# Nanobody substitutions against a DUF4177 domain-containing protein from Thermus

Target sequence: MPWEYKVYPLPRDLALPKRKDQTPEQAVSQTIERLLNEMAVGGWEYYRTETVNVSELPGCLGSLLGQKEVTRSFNFIVFRRPRSSS

Starting nanobody, numbered sequentially like the target: QVQLVESGGGVVQAGGSLRLSCAASGSLSSALSMAWYRQAPGNVRRLVAAIGIFLGDTNYEDSVRGRFTISRDNAENTVSLQMNSLKPEDTAIYYCNVTLYDSSTRQRSDSWGQGTQVTVSS

All structures and effects of sequence changes described here are computed, not measured.

## Design 1: Phe33 and Gly101

Q: The binder gets phenylalanine in place of Ser33, which grazes target Val41, and glycine in place of Tyr101, which hydrogen-bonds to target Glu33 and lies against it and Asn37. Does this raise, lower or preserve binding?

A: It lowers predicted binding sharply, leaving no reliable pose. Losing the tyrosine ring or crowding position 33 could each be responsible. The starting sequence remains the working design.

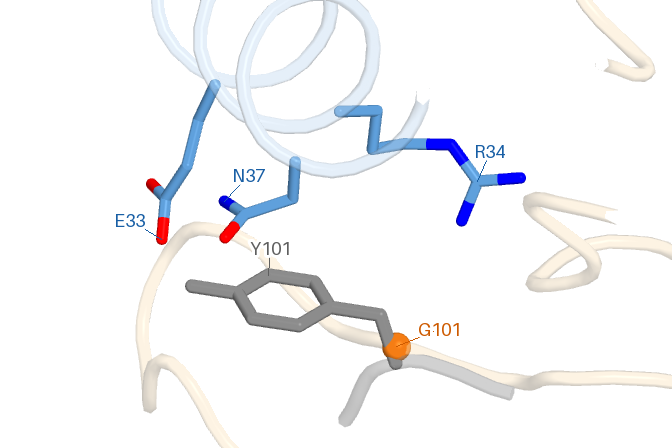
Glycine in place of Tyr101, laid onto the earlier pose near target Glu33, Arg34 and Asn37, with the old side chain gray, the new orange and the target's residues blue. Here and below, any dashes link polar atoms that lie close in one sampled model; the description keeps to bonds found in a majority of the models.

## Design 2: Val33 and Val99

Q: The binder takes valine in place of both Ser33 in CDR1 and Thr99 in CDR3, each of which only brushes target Val41. Does this damage the interface?

A: No, binding is predicted to benefit. Both valines settle against Val41, and Val33 also reaches target Glu38. Compact, nonpolar side chains probably suit this hydrophobic spot on the helix better than hydroxyls do. Both join the working design.

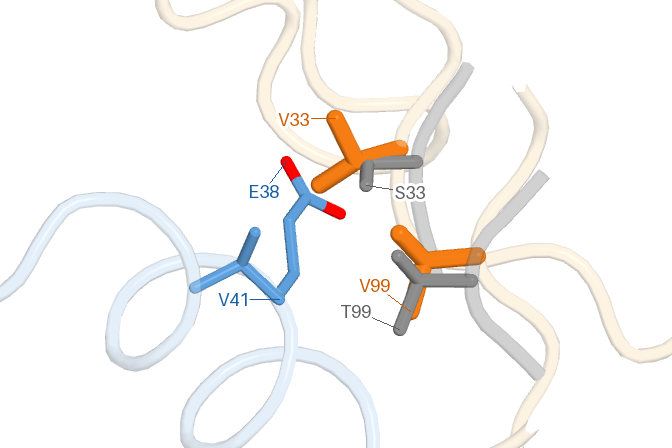
Valines in place of Ser33 and Thr99, with target Glu38 and Val41.

## Design 3: Pro58 and Thr101

Q: Binder Thr58 makes a backbone hydrogen bond to target Lys6, and Tyr101 meets target Glu33 and Asn37. Is there any benefit from proline in place of Thr58 and threonine in place of Tyr101?

A: None. The pair is a large predicted liability, with no dependable pose, and is dropped. Proline may distort the CDR2 backbone, while threonine lacks tyrosine's reach.

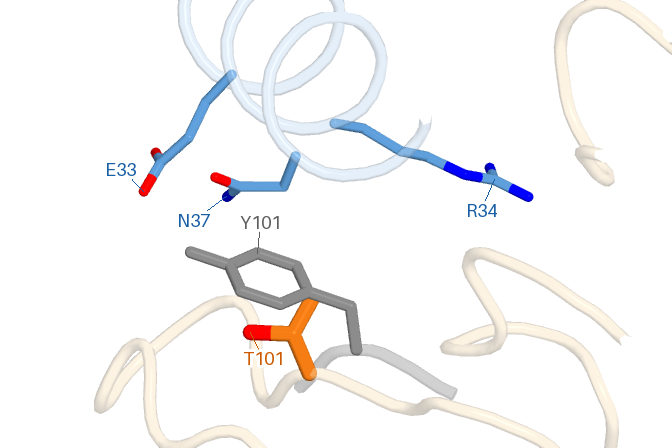
Threonine in place of Tyr101, with target Glu33, Arg34 and Asn37.

## Design 4: Met103

Q: Ser103, in the binder's CDR3, has no consistent contact with the target. Is binding better with methionine in place of Ser103, or not?

A: Better, the prediction says. Met103 lies against target Gln30, Glu33 and Arg34. These are polar residues, but their side chains have hydrocarbon stems, which a long, flexible methionine can plausibly cover. This lone substitution earns the credit and enters the working design.

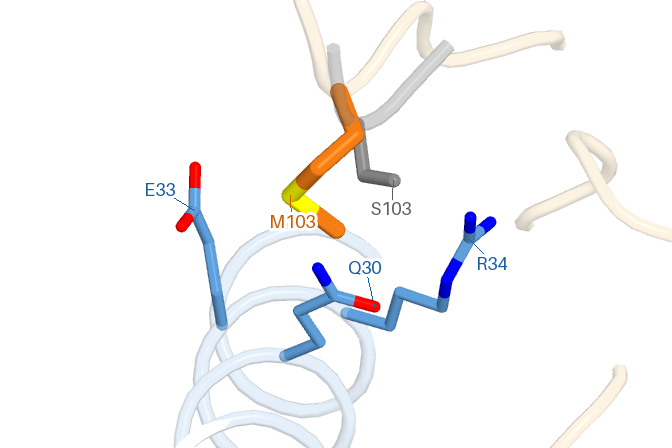
Methionine in place of Ser103, with target Gln30, Glu33 and Arg34.

## Design 5: Phe33 and Ile54

Q: This design has phenylalanine in place of Val33, which touches target Glu38 and Val41, and isoleucine in place of Phe54, which touches target Thr31 and Leu35 and bonds to Glu38 through its backbone. Would it bind better or worse than the working design?

A: Far worse, by prediction, and no convincing pose emerges, so it is set aside. Both designs with Phe33 fare badly, hinting that a ring is too bulky there, though neither tests it alone.

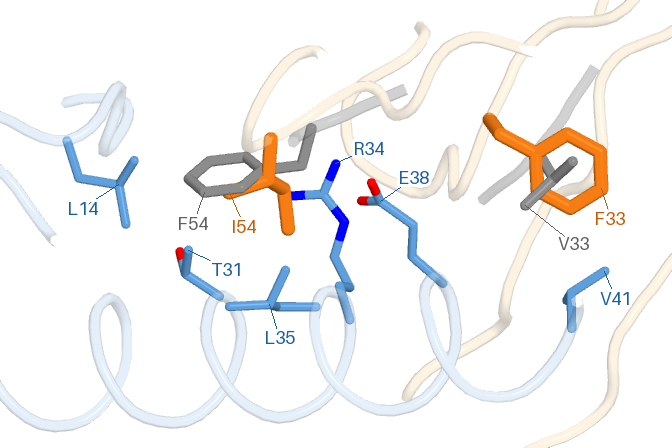
Isoleucine in place of Phe54 and phenylalanine in place of Val33, with target Leu14, Thr31, Arg34, Leu35, Glu38 and Val41.

## Design 6: Phe55

Q: Binder Leu55 nestles among target Tyr8, Leu35, Met39 and Phe79, with a backbone hydrogen bond to Glu38. What is the verdict on phenylalanine in place of Leu55: tighter, looser or the same?

A: About the same, as modelled. Phe55 keeps those contacts and adds target Ile77. This hydrophobic patch between helix and strands seems to accept either side chain without rewarding the extra size. Leu55 stays.

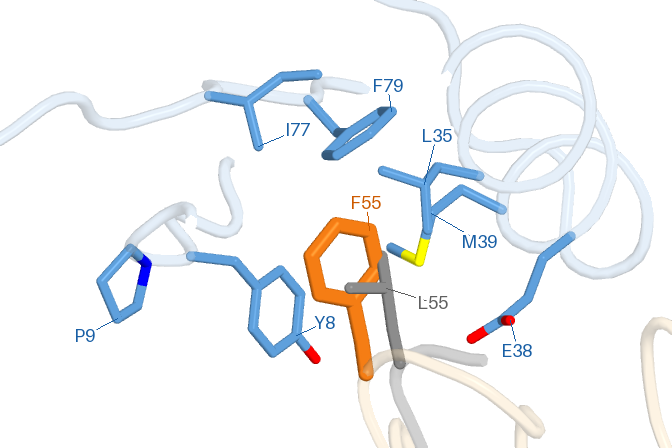
Phenylalanine in place of Leu55, with target Tyr8, Pro9, Leu35, Glu38, Met39, Ile77 and Phe79.

## Design 7: Gly55 and Asn108

Q: The binder gets glycine in place of Leu55, which occupies that patch, and asparagine in place of Arg108, which leans on target Val41. Is binding raised, lowered or preserved?

A: Predicted binding falls steeply, and the pose becomes uncertain. Glycine would leave the patch unfilled, and the shorter asparagine may miss Val41. Neither is kept.

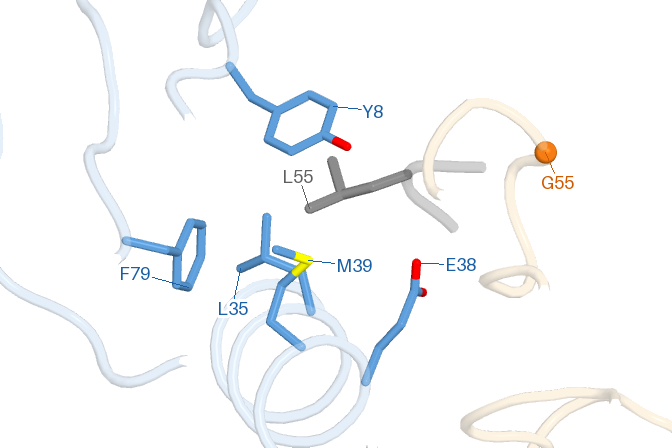
Glycine in place of Leu55, laid onto the earlier pose, with target Tyr8, Leu35, Glu38, Met39 and Phe79.

## Design 8: Tyr32 and Gln106

Q: Binder Leu32 rests on target Arg34, Asn37, Glu38 and Val41, while Arg106 forms a salt bridge with target Glu33. Do tyrosine in place of Leu32 and glutamine in place of Arg106 damage the interface?

A: Yes, predicted binding suffers badly, with no trustworthy pose. Tyrosine may be too large to sit against the helix, and neutral glutamine cannot make a salt bridge. The working design stands.

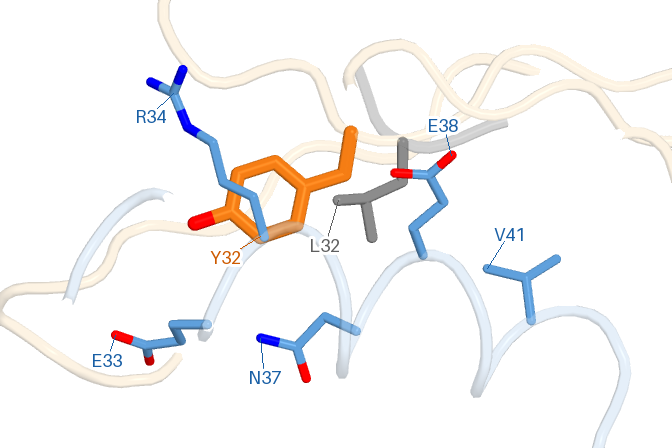
Tyrosine in place of Leu32, with target Glu33, Arg34, Asn37, Glu38 and Val41.

## Design 9: Arg53 and Phe101

Q: Binder Ile53 hydrogen-bonds through its backbone to target Glu38, and Tyr101 hydrogen-bonds to target Glu33. Does any benefit come from arginine in place of Ile53 and phenylalanine in place of Tyr101?

A: No. The predicted cost is large, no pose is credible, and both are discarded. Phenylalanine keeps the ring but lacks the hydroxyl, which may matter. Equally, a long, charged arginine could unsettle CDR2.

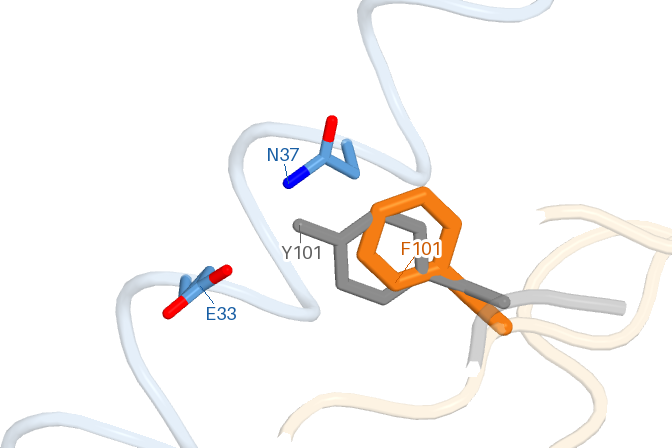
Phenylalanine in place of Tyr101, laid onto the earlier pose, with target Glu33 and Asn37.

## Design 10: Ile58 and Glu59

Q: Binder Thr58 has its backbone bond to target Lys6, and Asn59 now only skims target Lys6, Trp44 and Arg81. Is binding better with isoleucine in place of Thr58 and glutamate in place of Asn59, or not?

A: Yes, it is predicted to be better. Glu59 forms salt bridges with Lys6 and Arg81 and a hydrogen bond to Trp44. Ile58 makes only faint contact with Lys6, while binder Gly56 gains a backbone bond to target Glu38. An acid facing this basic patch is the likeliest explanation, though it is not tested alone. Both are carried forward.

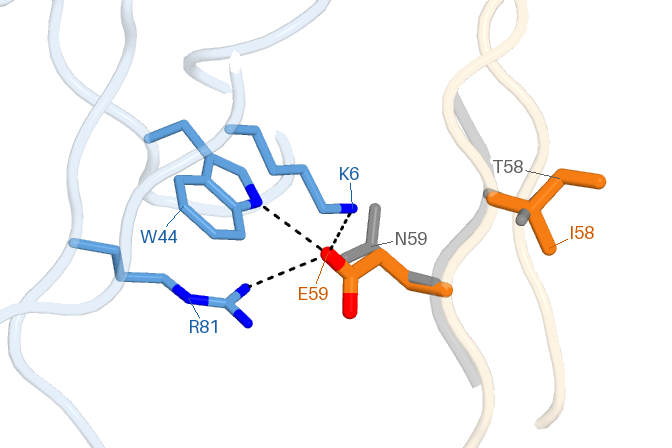
Glutamate in place of Asn59 and isoleucine in place of Thr58, with target Lys6, Trp44 and Arg81.

## Design 11: Gly29 and Ser101

Q: This design has glycine in place of Ser29, now only lightly touching target Arg34, and serine in place of Tyr101, which lies on target Glu33 and Asn37. Should it bind better or worse than the working design?

A: Worse; predicted binding drops. Binder Gly29 and Ala31 gain backbone bonds to Arg34, but Ser101 loses Glu33 and scarcely reaches Asn37. Binder Arg106 and Arg108 also lose packing against target Glu33 and Val41, respectively, suggesting that the tyrosine helps seat CDR3. Neither substitution is kept.

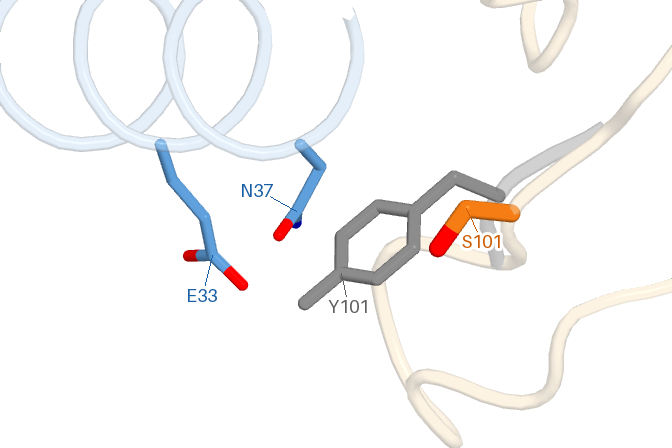
Serine in place of Tyr101, with target Glu33 and Asn37.

## Design 12: Val53 and Ser108

Q: The binder takes valine in place of Ile53, whose backbone bonds to target Glu38, and serine in place of Arg108, which touches target Val41. Tighter, looser or the same?

A: Looser, as computed, so the working design is unchanged. Val53 keeps the backbone bond, but Ser108 has no lasting target contact. Losing arginine's long stem against Val41 is a plausible cause.

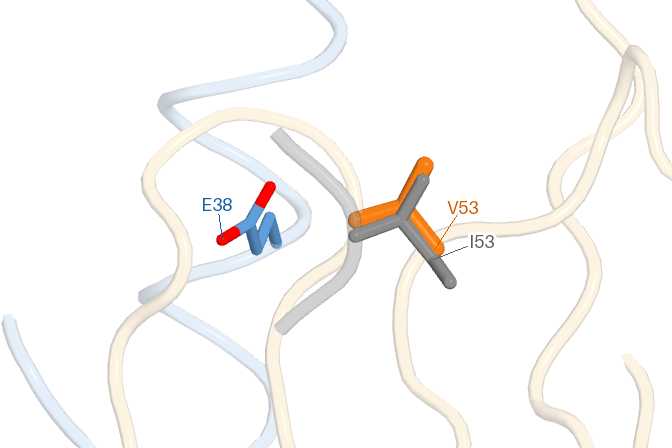
Valine in place of Ile53, with target Glu38.

## Design 13: Ile54 and His110

Q: Binder Phe54 now touches target Pro11, Thr31 and Leu35, while Asp110 makes no steady contact. Do isoleucine in place of Phe54 and histidine in place of Asp110 raise, lower or preserve binding?

A: They raise predicted binding, and both join the working design. Ile54 sits against target Arg34 and Leu35 and retains the backbone bond to Glu38, while His110 stays off the target. These contacts don't clearly explain the gain. Still, Ile54 is evidently tolerated here, which casts more suspicion on Phe33 in design 5.

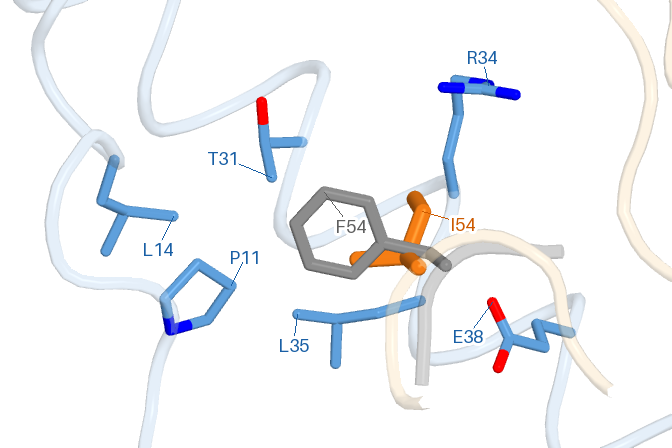
Isoleucine in place of Phe54, with target Pro11, Leu14, Thr31, Arg34, Leu35 and Glu38.

## Design 14: Trp58 and Gln103

Q: Binder Ile58 now makes the backbone bond to target Lys6, and Met103 covers target Gln30, Glu33 and Arg34. Do tryptophan in place of Ile58 and glutamine in place of Met103 damage the interface?

A: Yes, binding is expected to suffer, and both are dropped. Gln103 hydrogen-bonds to Glu33 and the backbone of Gln30, but Trp58 only grazes Lys6, and binder Arg106 loses its packing on Glu33. New hydrogen bonds on an exposed surface may not repay those losses, since water competes for them.

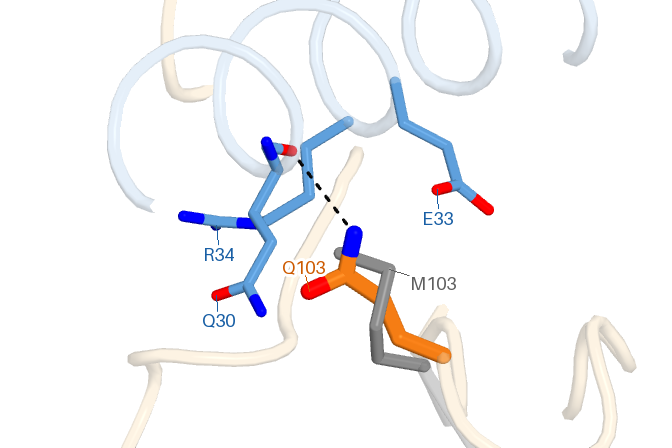
Glutamine in place of Met103, with target Gln30, Glu33 and Arg34.

## Design 15: Pro101 and Lys106

Q: Binder Tyr101 now hydrogen-bonds to target Glu33 and Asn37, and Arg106 pairs with Glu33. Is there any benefit from proline in place of Tyr101 and lysine in place of Arg106?

A: None; the predicted loss is large. Neither new residue holds a contact, although lysine keeps the positive charge. Binder Met103 loses target Gln30 and Glu33, and binder Leu32 trades Arg34 for Val41. CDR3 appears to slip off the helix, and the working design stays as it is.

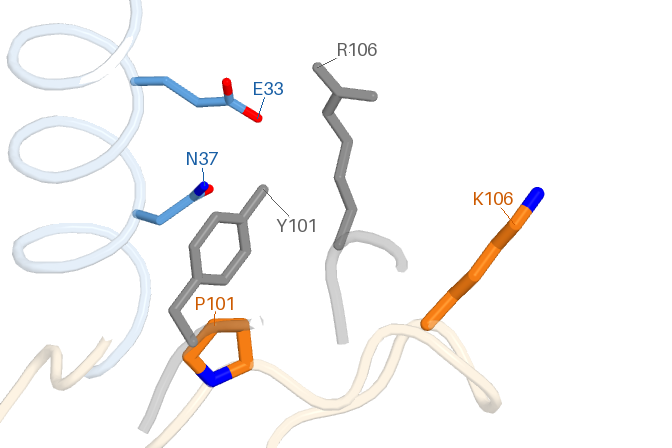
Proline in place of Tyr101 and lysine in place of Arg106, with target Glu33 and Asn37.

## Design 16: Ser55 and Pro106

Q: Binder Leu55 fills the hydrophobic patch around target Met39, and Arg106 has its salt bridge to target Glu33. Is binding better with serine in place of Leu55 and proline in place of Arg106, or not?

A: No, it is predicted to be worse, and neither is kept. Ser55 adds a hydrogen bond to target Glu38 and still touches Tyr8, but gives up Leu35, Met39 and Phe79. Pro106 loses Glu33, and binder Val33, Asp57 and Arg108 shed contacts too, although Ile54 picks up packing on Glu38. The added polar bond probably cannot offset the emptier patch and missing salt bridge.

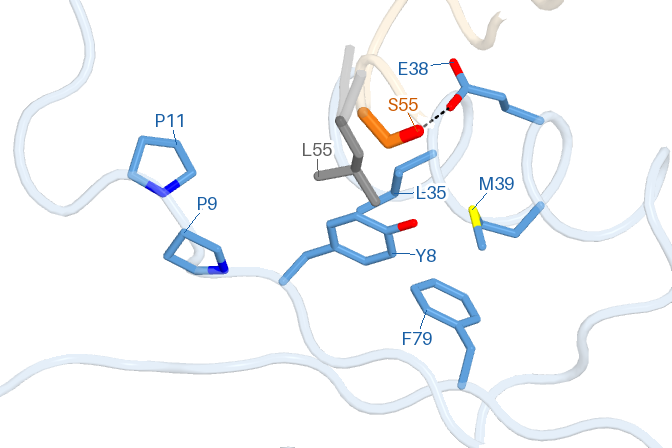
Serine in place of Leu55, with target Tyr8, Pro9, Pro11, Leu35, Glu38, Met39 and Phe79.

## The overall best design

Design 13 is the best, carrying Val33, Ile54, Ile58, Glu59, Val99, Met103 and His110. It is predicted to bind far better than the starting nanobody, with moderate confidence in the modelled interface.

Final sequence: QVQLVESGGGVVQAGGSLRLSCAASGSLSSALVMAWYRQAPGNVRRLVAAIGIILGDIEYEDSVRGRFTISRDNAENTVSLQMNSLKPEDTAIYYCNVVLYDMSTRQRSHSWGQGTQVTVSS

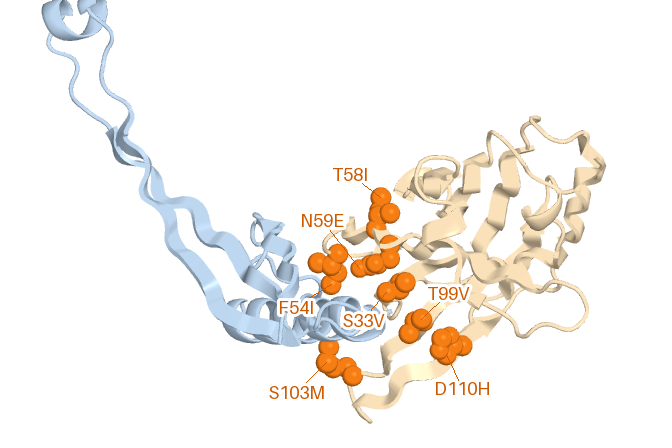
The whole final complex, with the target pale blue, the binder pale orange and side chains that differ from the start as orange spheres.

## What this target wants from a binder

Along the target's helix, the predictions favor nonpolar cover: leucine at binder position 32, valines at 33 and 99 beside target Val41, and methionine at 103 over target Gln30, Glu33 and Arg34. Binder position 55 wants a large hydrophobic side chain, leucine or phenylalanine, for the patch of target Tyr8, Leu35, Met39 and Phe79.

The favored polar contacts are binder Tyr101 and Arg106 facing target Glu33, and the acidic binder residues Asp57 and Glu59 facing target Lys6, with Glu59 also reaching Arg81 and Trp44. The backbone of binder residues 53 to 55 hydrogen-bonds to target Glu38, and that of 29 and 31 to Arg34.

The predictions argue against aromatic rings at binder positions 32 and 33, tiny residues at 55, proline or tryptophan at 58, and replacing Tyr101, Arg106 or Arg108. All of these warnings come from paired substitutions, so the blame on any one residue remains an inference.